Target, a fungal acylphosphatase: MSAKRIQYKVEGRVQGVNFRSFTQKTARSLGVTGFVTNASDGSVQGEAQATDDKLNDFVHHLHKGPPASSVSKVDHSDIATKPDESGFSVRY

Starting antibody Fv: VH: QVQLVQSGAEVKKPGASVKVSCKASGYTFTSYDIHWVRQAPGQGLEWMGYIYPRDGETKYNEKFKGKATMTSDTSASTAYMELSSLRSDDTAVYYCARSSYLSSFTMDYWGQGTTVTVSS VL: DIVMTQSPSTLSASVGDRVTITCKASQSIDNDLAWYQQKPGKAPKLLISDASTLVSGVPSRFSGSGSGTEFTLTISSLQPDDFATYFCQQSFGGIATFGQGTKLEIK

Folding the sequences together gives this model.
Amino acid sequence: MSAKRIQYKVEGRVQGVNFRSFTQKTARSLGVTGFVTNASDGSVQGEAQATDDKLNDFVHHLHKGPPASSVSKVDHSDIATKPDESGFSVRY
Amino acid sequence: QVQLVQSGAEVKKPGASVKVSCKASGYTFTSYDIHWVRQAPGQGLEWMGYIYPRDGETKYNEKFKGKATMTSDTSASTAYMELSSLRSDDTAVYYCARSSYLSSFTMDYWGQGTTVTVSS
Amino acid sequence: DIVMTQSPSTLSASVGDRVTITCKASQSIDNDLAWYQQKPGKAPKLLISDASTLVSGVPSRFSGSGSGTEFTLTISSLQPDDFATYFCQQSFGGIATFGQGTKLEIK
Repeated sequence: MSAKRIQYKVEGRVQGVNFRSFTQKTARSLGVTGFVTNASDGSVQGEAQATDDKLNDFVHHLHKGPPASSVSKVDHSDIATKPDESGFSVRY
Repeated sequence: QVQLVQSGAEVKKPGASVKVSCKASGYTFTSYDIHWVRQAPGQGLEWMGYIYPRDGETKYNEKFKGKATMTSDTSASTAYMELSSLRSDDTAVYYCARSSYLSSFTMDYWGQGTTVTVSS
Repeated sequence: DIVMTQSPSTLSASVGDRVTITCKASQSIDNDLAWYQQKPGKAPKLLISDASTLVSGVPSRFSGSGSGTEFTLTISSLQPDDFATYFCQQSFGGIATFGQGTKLEIK
């Protein structure tokens, strides 16, 4: 199974609502590796790597977000894969 | 080979209901939305809504709320759409189609369509 | 609600012609637009995603362009297999809306 890697950006009321914890838990449950961080423009951003099926599930959950959030937009684009990546981290 | 195979044509009387099936193969069924789209004779395409099979989340075009019910059976890799209280203007071809969030909700694979005819 | 308006409704053309079909959105949809081809009695077939991305296996004579509110589908040299009805579809905001269709007929 070929892995694919994306960079992603989530806009809306998405900081201060446990979005990073939600994202990390979702990624671990799906077997997605990468990271999530808060960006200075108020968005949540990161990178995610998995098979296409798992990434589609991951992006679906980014659109939904945790209960306290209000997601207005999710953008993503393909980037080069990273070998030997494990886990999904929160970065500050 | 992604494939969506729909149930056969139905002829119904007004007031009846119909349940159309859409059996998926060749991909992870739970990871992609299934949309339903209708096309009345000689008319364009009309989006009805979608289901996300992993958790059964649905979104309906407001026009079809109360008319259409979308469900899925993940163990059978099959989506269903039930139409209630059929009227003659429900006569159409009904398509199921797969989409993904990675492709901006575009419908990359379609079923062959199911003709539902409602006549008095 | 976002309204998608296609023009023209019907287009007559000859094999070898360059044809252009236009789709206008009632508000900006960024590049969240797809083009489909449908032949009589068949399901629609996806040609273009994200306004301009050609789907694998679709002939290179098909191309898409535009962003925001105006989008075009171009067939650079019309072939007999291209006579069909074409639909645009927006997906902005997590819902789908189709244009009314453009029937491309042989002259």

The site centres on a target helix running through D53, N56, D57, H60 and K64, beside a strand carrying K73 and H76. CDR-H1 and CDR-H2 make largely polar contacts along the helix, CDR-H3 reaches between helix and strand, and VL D30 forms a salt bridge with target K73.

Binder residues are marked VH or VL and numbered sequentially along each chain. All structures and outcomes here are computed predictions, untested by experiment. Each mutant is compared with the working design, initially the starting Fv.

## Mutant 1: VL G93K

VL G93, in CDR-L3, has no stable contact with the target. Carrying G93K, the binder is predicted to attach about as firmly as before. The lysine finds no lasting partner either, which may explain the indifference, and the glycine stays.

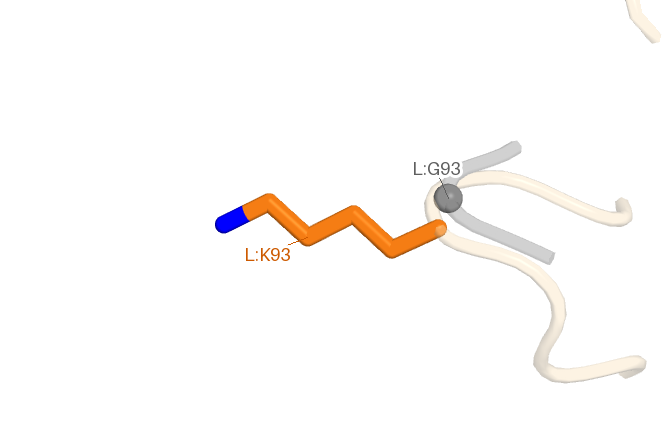
VL G93K, with the old side chain gray and the new one orange; target residues, blue in close-ups, are too distant to be drawn here. Each close-up shows one of several predicted models, with close polar atoms joined by dashes; a bond that most other predictions lack is treated as absent in the text.

## Mutant 2: VH D33Y/S100R/Y101N

VH D33 in CDR-H1 has no regular partner, and VH S100 in CDR-H3 grazes target N56. VH Y101 lies against target V59, H60 and H63, hydrogen-bonds to H60, and bonds through its backbone to N56 and H76. The short version for D33Y/S100R/Y101N: predicted binding is far worse.

No reliable pose emerges, and the set is dropped. Losing the well-connected tyrosine is a plausible cause, but the three effects cannot be separated.

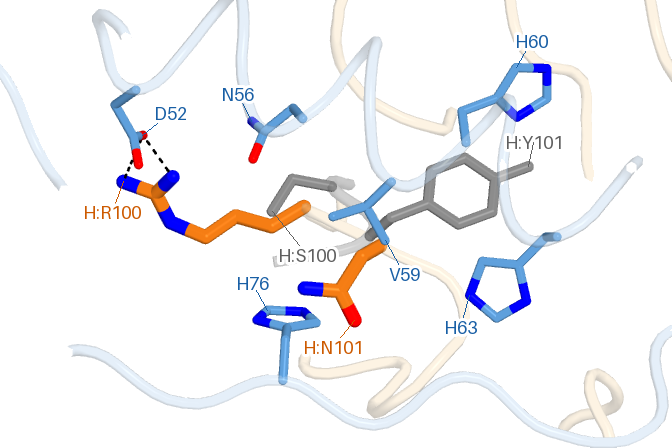
VH Y101N and S100R with target D52, N56, V59, H60, H63 and H76.

## Mutant 3: VH Y101Q

Next is VH Y101Q alone, replacing the ring that rests on target V59, H60 and H63. It severely hurts predicted binding, and the Fv cannot be placed with confidence. Glutamine can still form hydrogen bonds, so the missing ingredient is probably the broad aromatic surface. The tyrosine stays.

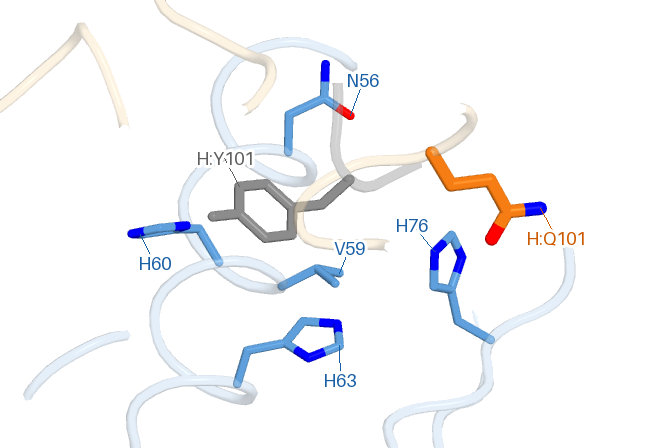
VH Y101Q with target N56, V59, H60, H63 and H76.

## Mutant 4: VH D33Y

This substitution puts tyrosine in place of VH D33, which makes no consistent target contact. In the presence of D33Y, modelled binding appears enhanced.

The new tyrosine leans on target H60 and hydrogen-bonds to it, and VH D55 gains a bond to the same histidine. Target N56 loses its packing with VH Y32 and its backbone bonds from VH Y101 and L102. Better enclosure of the histidine seems to outweigh those losses. D33Y enters the working design.

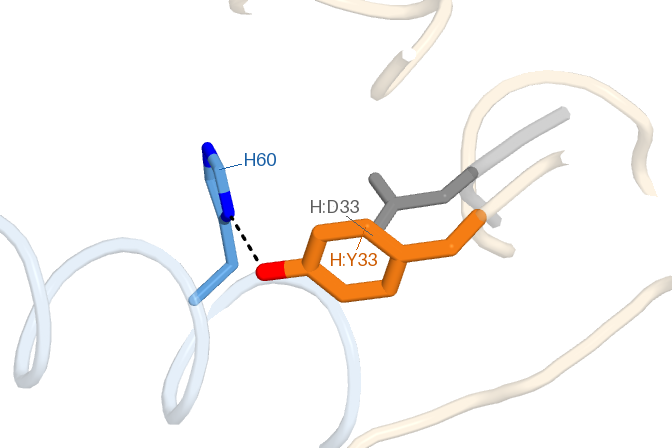
VH D33Y beside target H60.

## Mutant 5: VH S100Y

VH S100 only brushes target N56. Carrying S100Y, the binder is expected to attach far less firmly. There is no dependable pose to inspect, but a large ring may simply lack room between CDR-H3 and the target helix. Serine is retained.

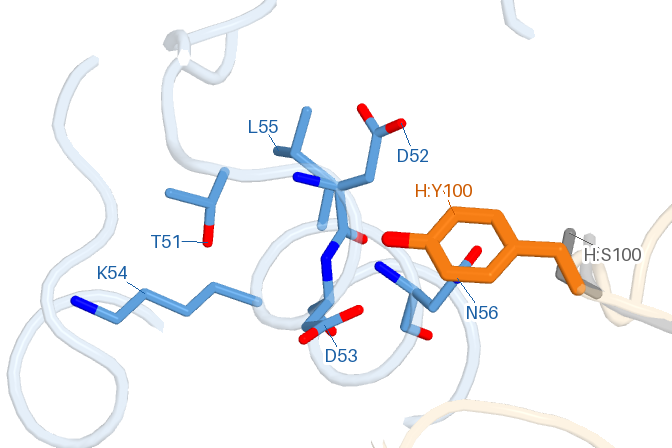
VH S100Y laid onto the earlier design's pose, with target T51 through N56.

## Mutant 6: VH S31K/Y32N/L102E

In CDR-H1, VH S31 touches target D53 and hydrogen-bonds to D57, while VH Y32 bonds to target D53 and N56. In CDR-H3, VH L102 nestles among target I6, D52, L55 and N56. In short, the prediction for S31K/Y32N/L102E is much weaker binding.

The complex is too uncertain to assign contacts. Glutamate would seem ill suited to a partly nonpolar patch beside target D52, though any of the three could be responsible. None is kept.

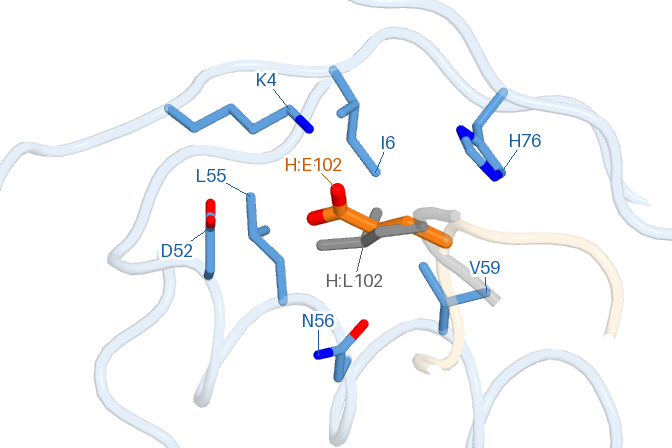
VH L102E laid onto the earlier design's pose, with target residues including I6, D52, L55 and N56.

## Mutant 7: VH S100T

Consider VH S100T, which adds a methyl group to the serine skimming target N56. It leaves predicted binding essentially unchanged.

Threonine meets target N56 more fully and VL F92 picks up target K73, while VH L102 loses target D52. These shifts may cancel. The position apparently accepts a little extra bulk, though not a tyrosine, and the working design keeps serine.

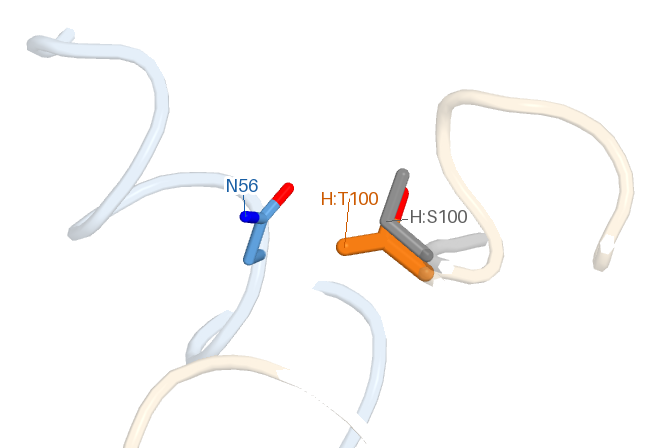
VH S100T beside target N56.

## Mutant 8: VH L102Y

VH L102 sits against target I6, D52, L55 and N56. With L102Y present, computed binding appears diminished.

The tyrosine touches target N56 and H76 but gives up I6, D52 and L55, while VL F92 gains contact with target K73. A compact, branched side chain probably fits this recess better than a long, flat ring. Leucine stays.

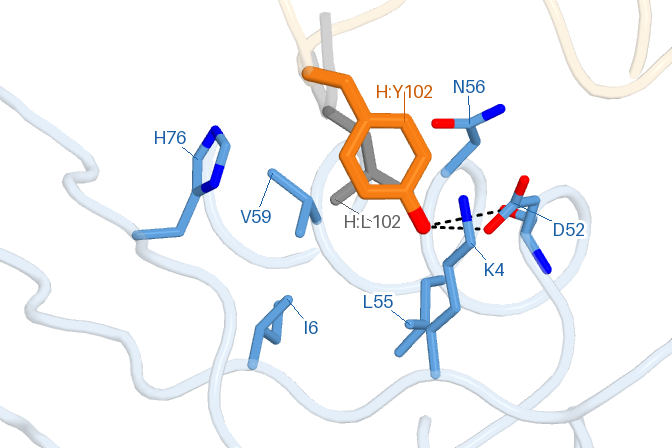
VH L102Y with target residues including I6, D52, L55, N56 and H76.

## Mutant 9: VH Y52S

VH Y52, in CDR-H2, hydrogen-bonds to target D57 and rests against target H60. Carrying Y52S, the binder is predicted to hold far less firmly. It finds no convincing placement and is set aside. Serine keeps a hydroxyl but presumably lacks the reach and surface to engage both residues.

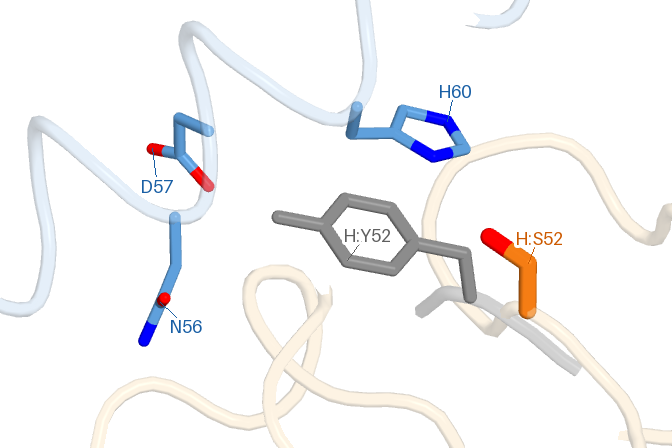
VH Y52S with target N56, D57 and H60.

## Mutant 10: VH S31N

VH S31 lies against target D53 and hydrogen-bonds to target D57. The short version for S31N: far worse binding is expected. The pose becomes unreliable, so the reason is tentative, but even a modestly larger polar group may not fit where the small hydroxyl does. Serine remains.

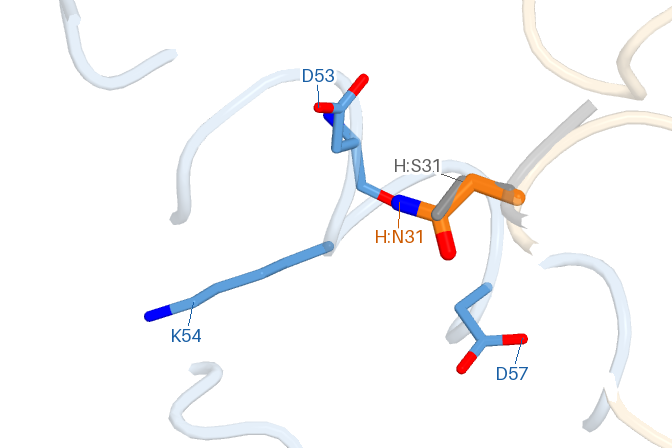
VH S31N with target D53, K54 and D57.

## Mutant 11: VH S31K/Y32F/R54T

Now for VH S31K/Y32F/R54T. VH S31 contacts target D53 and D57, VH Y32 bonds to target D53 and N56, and VH R54 in CDR-H2 forms a salt bridge with target D57. The combination badly hurts predicted binding.

No trustworthy complex results, and the set is discarded. Removing two hydroxyls and an arginine plausibly dismantles the network around the target's aspartates, although each substitution's share is unknown.

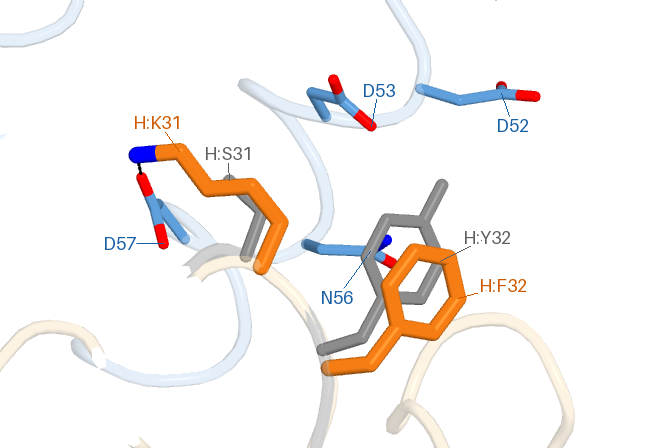
VH S31K and Y32F with target D52, D53, N56 and D57.

## Mutant 12: VL G93K

VL G93 still has no stable target contact, and the background now includes VH Y33. In the presence of G93K, modelled binding appears enhanced.

The lysine again has no lasting partner, so the contacts explain neither the gain nor the difference from mutant 1. G93K joins the working design.

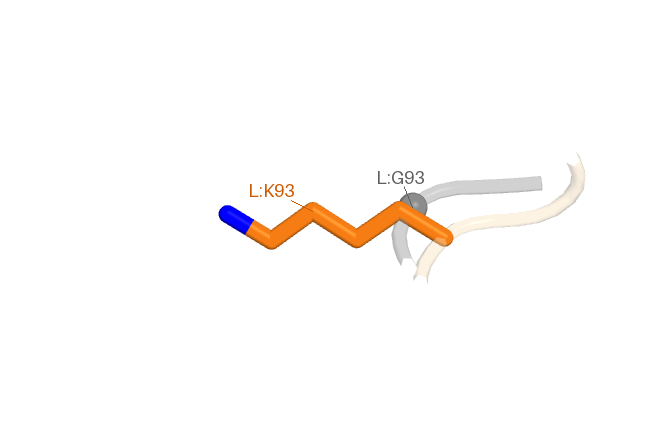
VL G93K, with no target residue near enough to draw.

## Mutant 13: VH F105I

VH F105 belongs to CDR-H3 but does not consistently touch the target. Carrying F105I, the binder is expected to attach less firmly.

Isoleucine makes no regular contact either, yet other residues shift. VH Y101 loses target H63 and its backbone bond to H76, instead pressing against N56 and H76. VH L102 picks up target H63, and VH E57 loses its bond to target H60. The phenylalanine may brace the loop from behind, and it stays.

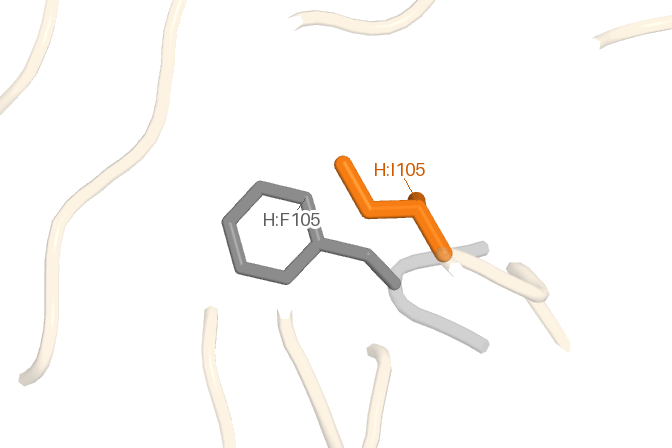
VH F105I, with no target residue near enough to draw.

## Mutant 14: VH S31K

VH S31 touches target D53, hydrogen-bonds to D57 and, in this working design, bonds through its backbone to N56. In brief, S31K alone is predicted to bind far worse.

Its position on the target is unresolved, and it is dropped. A positive charge might look attractive beside two aspartates, but together with S31N this result suggests that size matters more here.

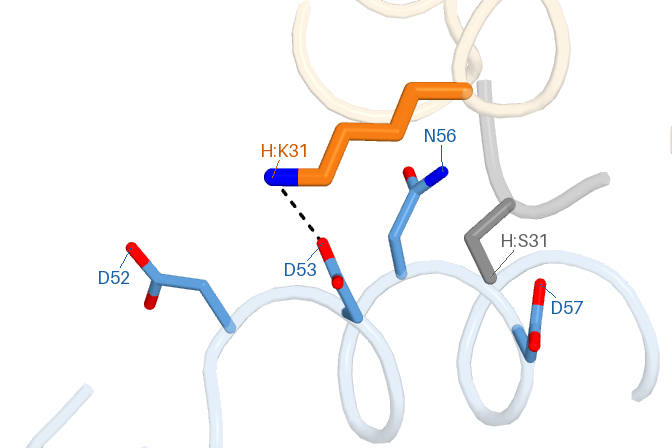
VH S31K with target D52, D53, N56 and D57.

## Mutant 15: VH E57D/VL D32W/VL K93H

Turn to VH E57D/VL D32W/VL K93H. VH E57, in CDR-H2, touches and hydrogen-bonds to target H60, while VL D32 in CDR-L1 and VL K93 have no persistent partners. The combination helps predicted binding.

The shorter VH D57 gives up the hydrogen bond and lies against target H60 and K64. VL W32 only grazes target V74 and D75, whereas VL H93 rests on target S72 and bonds to its backbone. Extending the interface along the strand may account for the gain, but no substitution is isolated. All three are carried forward.

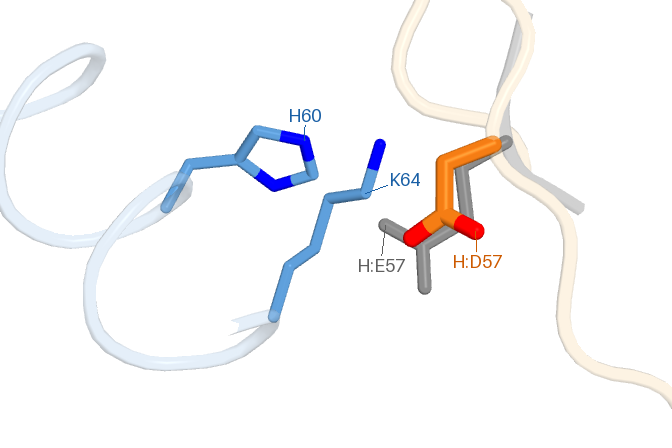
VH E57D with target H60 and K64.

## Mutant 16: VH S31N

In the updated working design, VH S31 still contacts target D53, N56 and D57. With S31N present, computed binding appears greatly diminished.

Asparagine stays against target D53 and bonds to its backbone, but the bonds to target N56 and D57 disappear. VL H93 gains contact with target K73. The larger side chain seemingly cannot reproduce serine's geometry along the helix, so serine is kept.

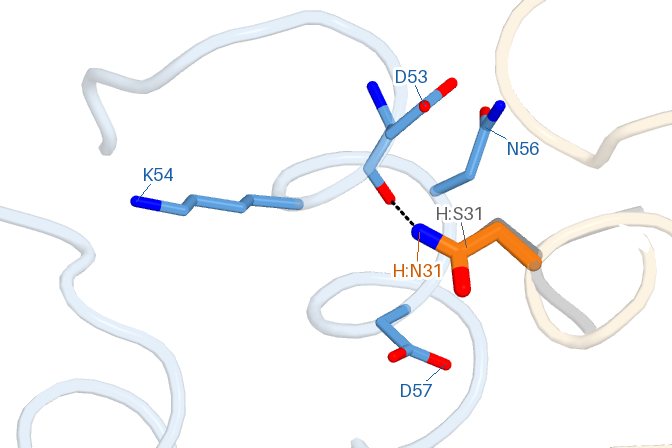
VH S31N with target D53, K54, N56 and D57.

## Mutant 17: VH Y52V

VH Y52 now hydrogen-bonds to both the side chain and backbone of target D57 while leaning on target H60. Carrying Y52V, the binder is predicted to attach far less firmly.

No well-defined pose remains. Neither a small hydroxyl nor a small hydrophobe replaces this tyrosine, which suggests that its length, ring and polar tip work together. It stays.

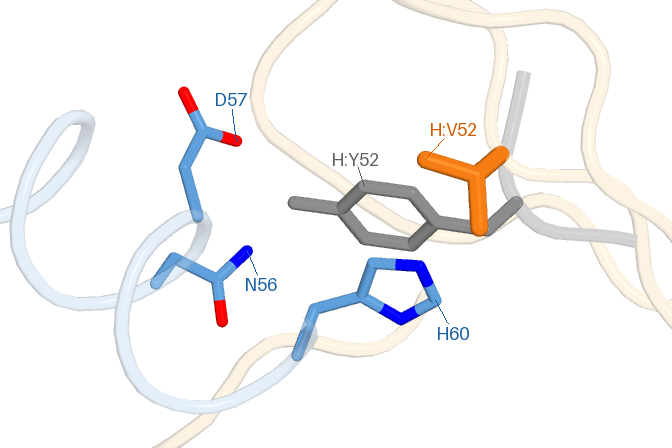
VH Y52V with target N56, D57 and H60.

## Mutant 18: VH Y33D/VH Y101L/VL A96V

VH Y33 touches and bonds to target H60. VH Y101 lies against target V59, H63 and V74, with hydrogen bonds to V74 and H76. VL A96, in CDR-L3, has no regular target contact. The short version for these three substitutions: predicted binding is far worse.

VH D33 keeps a bond to target H60 but loses the packing. VH L101 touches target V59 and H60 and keeps its backbone bond to H76, but misses H63 and V74. VH D55 and D57 both lose target H60, although VH D57 gains a salt bridge to target K64 and VH L102 a backbone bond to target N56. Removing two rings is the likely cost, though VL A96V cannot be excluded. None is kept.

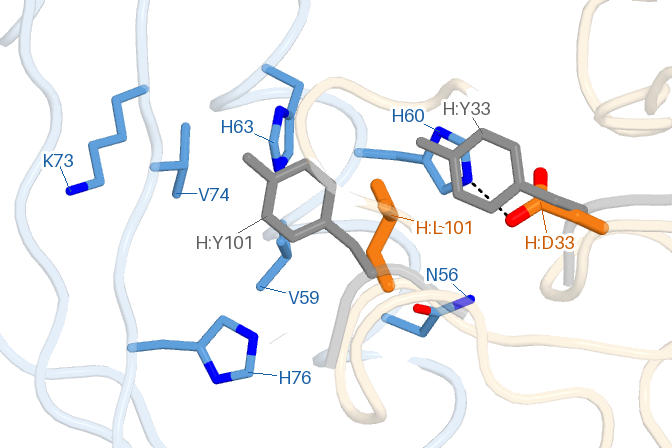
VH Y101L and Y33D with target residues including V59, H60, H63, V74 and H76.

## Final design

The best design overall is mutant 15: VH: QVQLVQSGAEVKKPGASVKVSCKASGYTFTSYYIHWVRQAPGQGLEWMGYIYPRDGDTKYNEKFKGKATMTSDTSASTAYMELSSLRSDDTAVYYCARSSYLSSFTMDYWGQGTTVTVSS VL: DIVMTQSPSTLSASVGDRVTITCKASQSIDNWLAWYQQKPGKAPKLLISDASTLVSGVPSRFSGSGSGTEFTLTISSLQPDDFATYFCQQSFHGIATFGQGTKLEIK

It differs from the start by VH D33Y/E57D and VL D32W/G93H. Its predicted binding is far better, and its interface is modelled with confidence.

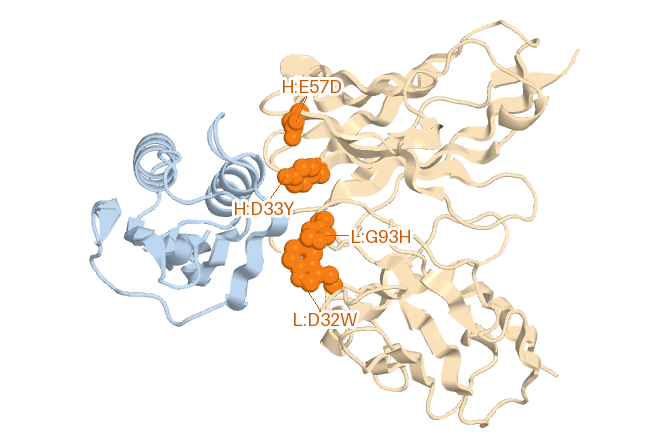
The whole final complex, with the target pale blue, the binder pale orange and side chains that differ from the start as orange spheres.

## What this target wants

The predictions favor aromatic side chains with polar tips along the target helix. VH Y33 and Y52 flank target H60, while VH Y101 bridges from target V59 and H63 to the strand at V74 and H76. Beside it, leucine is preferred to tyrosine at VH 102, against target L55 and N56.

Target D53 and D57 favor hydrogen-bond donors, supplied by VH T28, S31, Y32, Y52 and R54, with a particular preference for the small serine at VH 31. At the edges, VH D55 and VL D30 pair with target K64 and K73 respectively. VL H93 reaches target S72, though its benefit is seen only together with VH D57 and VL W32.

The predictions argue against enlarging VH S31, putting a bulky ring at VH 100, or trading the interface tyrosines for smaller residues. They also favor keeping VH F105, a reminder that a residue can matter without steadily touching the target.